Mutating a minibinder against an isochorismatase-like protein

The target was an isochorismatase-like domain-containing protein from Pseudomonas fluorescens: MHQALPIIDIQPSFTPPQWLIDGTRTLIGTLPSAATVERHDESKTPFQKQLGWHPAPDDDSLIQADRIFIKHGYAPSPQTIEFLQSLKVERVLVCGLQTDTCCLAAGFALFGRREQRQPYPHCAAH

The starting design was a 75-residue minibinder: RDIAEVEIVFAFRGEDIAVYARITREDGRLVVRLAVRDKRKRDEVLDRARSRLEFMRDEFDDENIDSVRFEFVDL

Let us begin with the site. The binder's first strand paired with the target's R91–G96 strand, and the following loop reached target W19, W53 and T99. The binder's first helix lay across target Y74 and D100, while hydrophobic side chains gathered around target F108 and F111.

All structures and outcomes here were predicted by computer, not measured. Each round mutated the template, meaning the best design so far. Residues belong to the binder unless marked as the target's.

1. We start with E5K+F10V. E5 formed a salt bridge with target R91, and F10 rested on target T99 and C103. Predicted binding was unchanged. K5 put like charges together but remained paired with target V92, while V10 kept both contacts, suggesting that an aromatic ring was dispensable there.

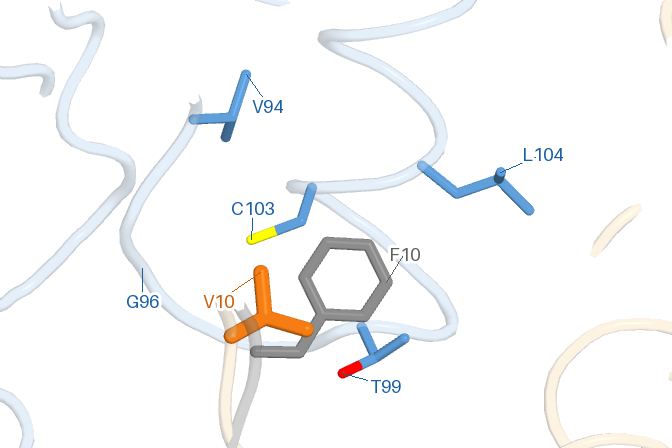
F10V, with the old side chain in gray, the new one in orange, and target residues including G96, T99 and C103 in blue. Throughout, dashed lines are the polar contacts of just the one model drawn; only those that persist from model to model count as bonds in the text.

2. Next came R1Q+E59Q. R1 made a salt bridge with target E90, and E59 hydrogen-bonded to the backbone of target Y74 and A75. The pair scored level with the template. Q1 only grazed the target and Q59 kept just the bond to target A75, so neither charge seemed essential.

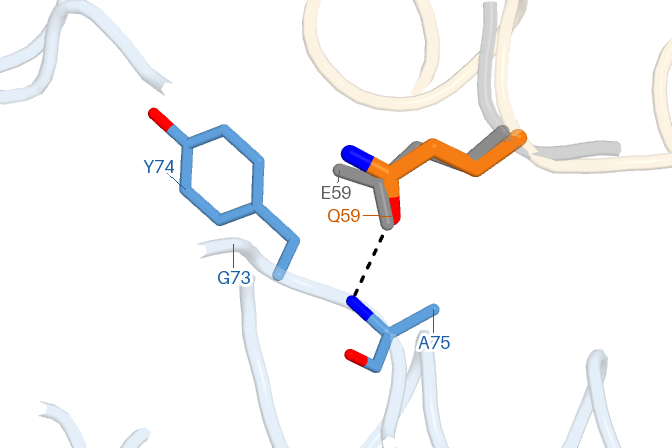
E59Q beside target G73, Y74 and A75.

3. In F12Y+D61A, F12 had lain against target T99 and D100, while D61 had skimmed target R114 and R117. The modelled interaction held steady. Y12 kept the same partners, its hydroxyl apparently adding little, and A61 made no lasting contact.

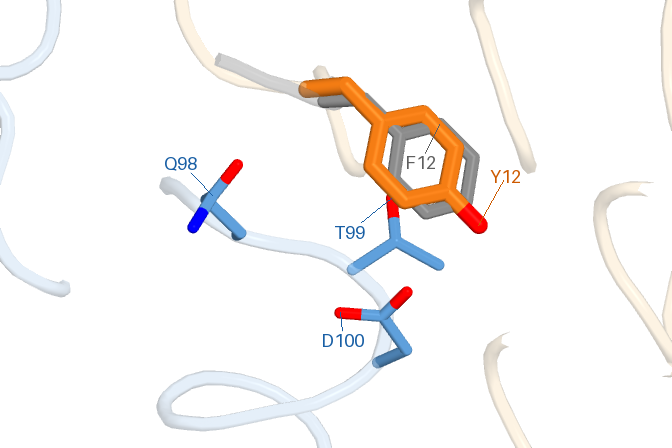
F12Y beside target Q98, T99 and D100.

4. I3K+M56Q replaced two hydrophobic residues: I3 touched target V92 and L110, and M56 touched target Y74, T101 and A105. The pair was predicted to destabilize the complex and was dropped. The binder could no longer be placed reliably. Polar groups may have suited these patches poorly, but either mutation could have been responsible.

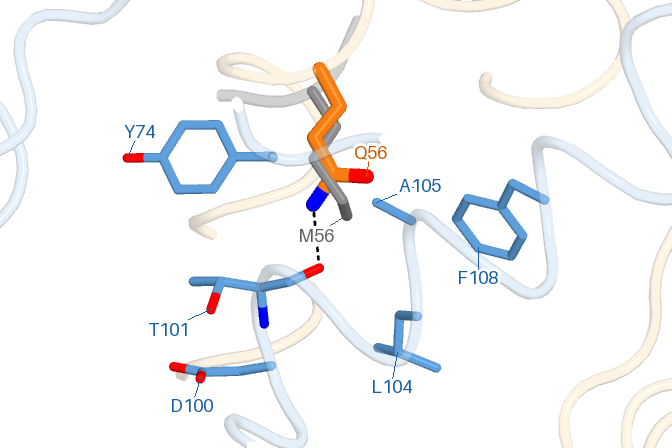
M56Q among target Y74, T101, A105 and F108.

5. Now consider V6T+R13K. V6 touched target F111, and R13 lay against target F14, W53 and Q98. Predicted binding stayed about the same. T6, similar in shape to valine, contacted target V92 and F111, and K13 retained arginine's partners, probably through its similarly long chain.

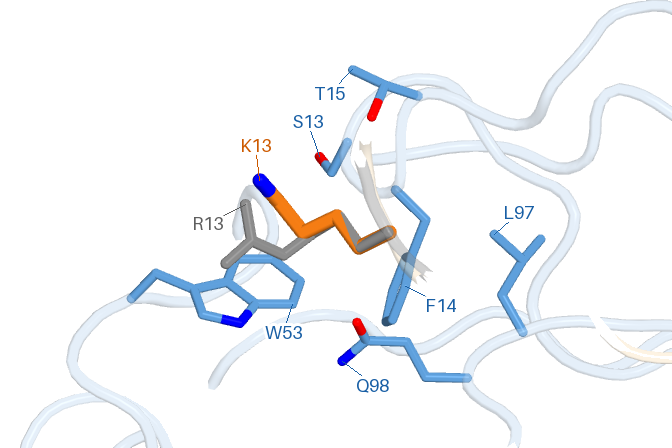
R13K among target F14, W53 and Q98.

6. F12Y+E59I revisited the ring on target T99 and D100 and the glutamate bonded to target Y74 and A75. The modelled interaction got neither stronger nor weaker. Y12 sat as before, while I59 met target A75, A105, F108 and A109, perhaps making up for lost hydrogen bonds with hydrophobic contact.

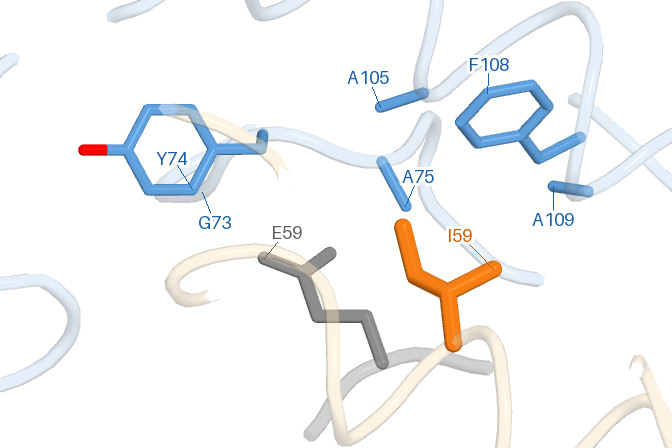
E59I among target Y74, A75, A105, F108 and A109.

7. D61G altered a loop residue that only brushed target R114 and R117. It scored alongside the template, still the starting design. G61 had no consistent partner, which fitted a peripheral role for this position.

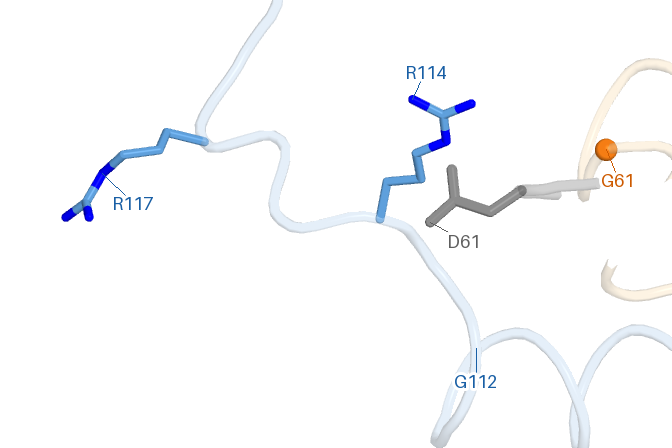
D61G near target G112, R114 and R117.

8. N64T changed a residue in the second helix that scarcely reached target R114. Predicted binding was improved, and this became the template. T64 itself had no steady contact with the target. Elsewhere, M56 exchanged target Y74 for target F108, and F70 reached target L104, but similar shifts had appeared in neutral rounds, so the contacts did not explain the gain.

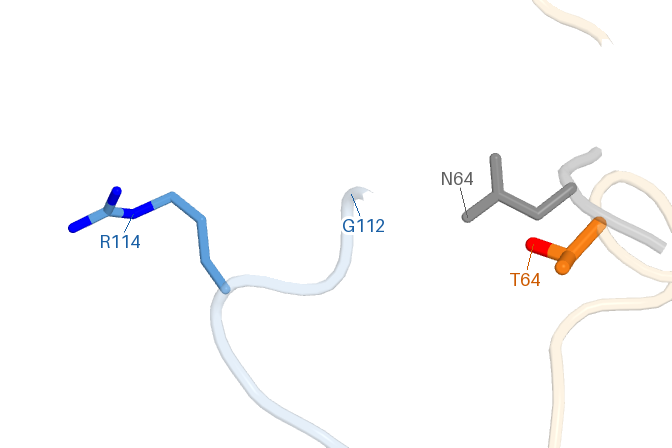
N64T near target G112 and R114.

9. Then came E7N+A11Y. E7 formed a salt bridge with target R91; A11 touched target P17, W19 and L97 and made backbone bonds to target G96 and T99. The pair was predicted to boost binding greatly and was carried forward. N7 lost the bridge but kept its strand pairing. Y11 kept the packing, though its backbone bonds disappeared. Its larger ring may have covered that hydrophobic patch better, but neither mutation was tested alone.

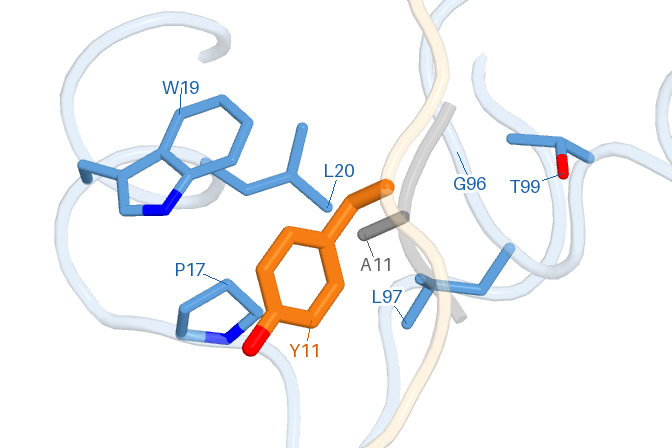
A11Y among target P17, W19, L97 and T99.

10. F10S+Y11A removed two rings, F10 from target T99 and Y11 from target P17, W19 and L97. The modelled interaction got stronger, giving a new template with E7N, F10S and N64T. S10 hydrogen-bonded to target T99, the restored A11 regained its backbone bonds, and V9 paired with target G96 again. Smaller side chains plausibly let the end of the strand settle, although their separate contributions remained unknown.

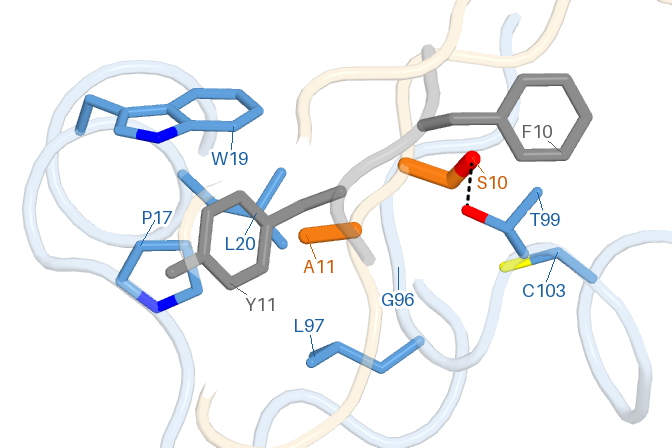
F10S+Y11A among target P17, G96, T99 and C103.

11. In A4S+I8L, A4 had bonded through its backbone to target E90, and I8 had touched target V94 and C103. Predicted binding was unchanged. S4 added a hydrogen bond to the backbone of target E90 and L8 kept isoleucine's partners, while I23 lost some packing, so small effects may have cancelled.

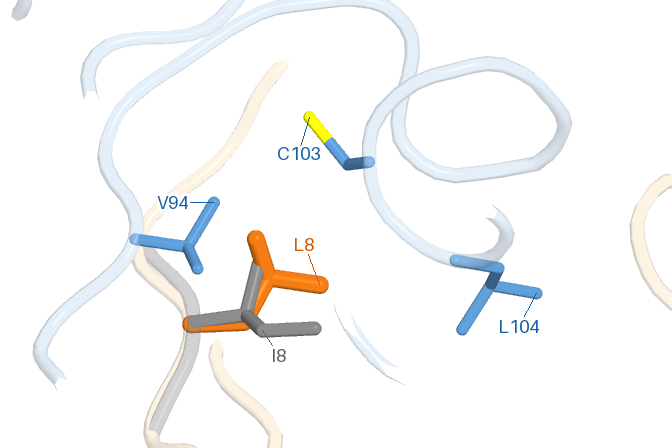
I8L beside target V94, C103 and L104.

12. R13K returned on its own, replacing the arginine against target F14, W53 and Q98. It scored about the same as the template. K13 preserved those contacts and the backbone bond to target Q98, suggesting that the guanidinium group was unnecessary.

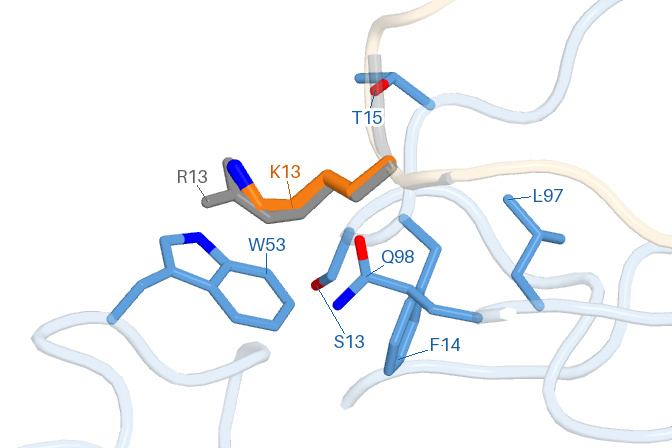
R13K with target F14, T15, W53 and Q98.

13. R52Q+E59M took us to the first helix. R52 touched target L51 and T101 and formed a salt bridge with target D100; E59 bonded to target Y74 and A75. Predicted binding was sharply reduced, and the template stayed. Q52 lost the bridge and target L51, while M59 lost glutamate's hydrogen bonds but still touched target Y74. Because position 59 had tolerated glutamine and isoleucine, the missing bridge was the likelier cause, though methionine could have contributed.

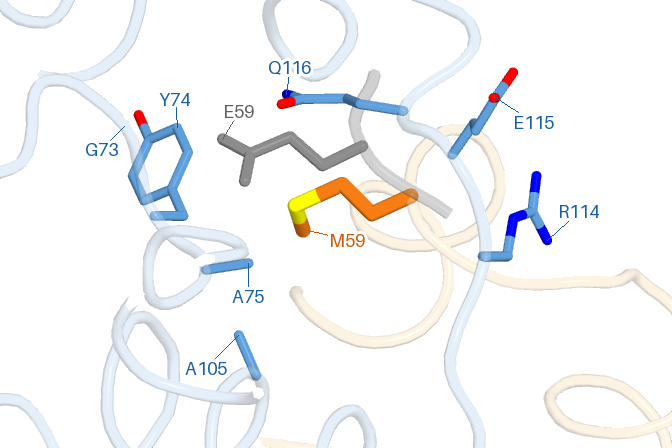
E59M near target Y74, A75 and R114.

14. L30F enlarged a third-strand residue resting on target F108 and F111. The modelled interaction was about as strong as before. F30 kept both partners and reached target E115, so leucine apparently already covered this patch adequately.

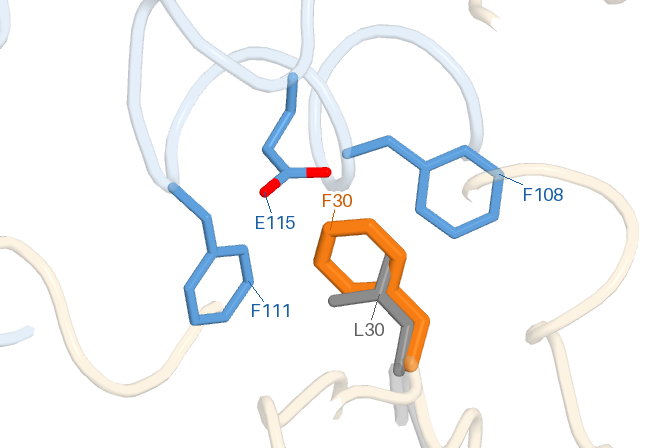
L30F beside target F108, F111 and E115.

15. F55W exchanged the ring lying on target Q50, L51 and Y74. It was predicted to neither stabilize nor destabilize the complex. W55 added target T101, but R52 lost target L51 and D58 lost its bond to target Q50, possibly an even trade.

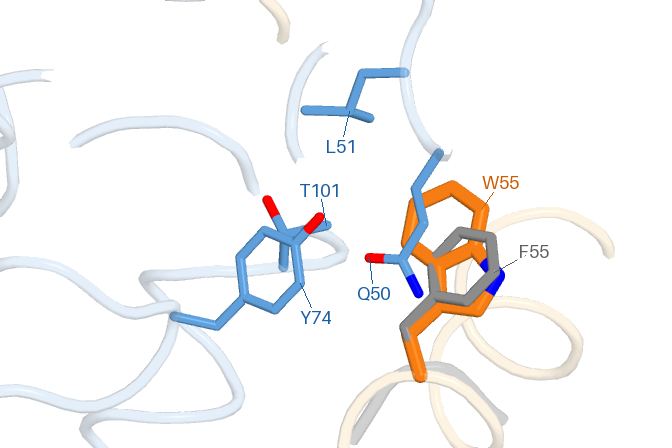
F55W among target Q50, L51, Y74 and T101.

16. R1Y+F55R changed the arginine paired with target E90 and, again, the ring on target Q50, L51 and Y74. The design scored below the template and was set aside. Y1 lost the salt bridge but bonded to the backbone of target V89, and R55 lost target L51. Since R1Q and F55W had been tolerated, replacing the aromatic ring with a charge was the more plausible, though unproven, cause.

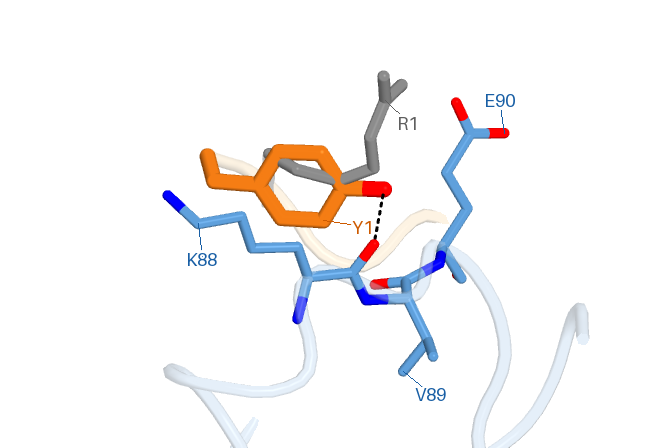
R1Y beside target K88, V89 and E90.

The best design therefore came from round 10. It carried E7N+F10S+N64T and was predicted to bind far better than the start, with a confidently modelled interface: RDIAEVNIVSAFRGEDIAVYARITREDGRLVVRLAVRDKRKRDEVLDRARSRLEFMRDEFDDETIDSVRFEFVDL

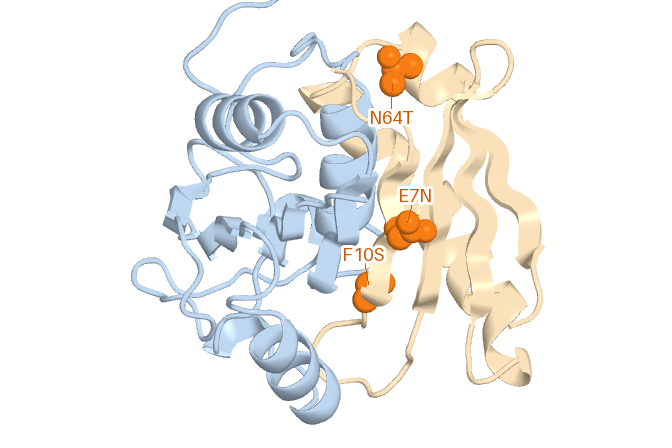
The whole final complex, with the target in pale blue, the binder in pale orange, and the side chains changed by E7N+F10S+N64T as orange spheres.

So what did this target want? The predictions favored a binder strand whose backbone, from positions 4 to 11, paired with target E90, V92, V94, G96 and T99. Along it they favored neutral asparagine at 7, serine at 10 and alanine at 11, as a combination. Threonine at 64 helped for reasons that remained unclear.

Around that strand, the favored models kept a long side chain at 13, either arginine or lysine, an aromatic ring at 55 against target L51 and Y74, and arginines at 48 and 52 facing target D100. Hydrophobic residues at 23, 30 and 60 covered target F108, while positions 59 and 61 accepted some variety. With the caution that each warning came from paired mutations, the predictions argued against making positions 3 and 56 polar, putting a positive charge at 55 and, above all, giving up the salt bridge from R52 to target D100.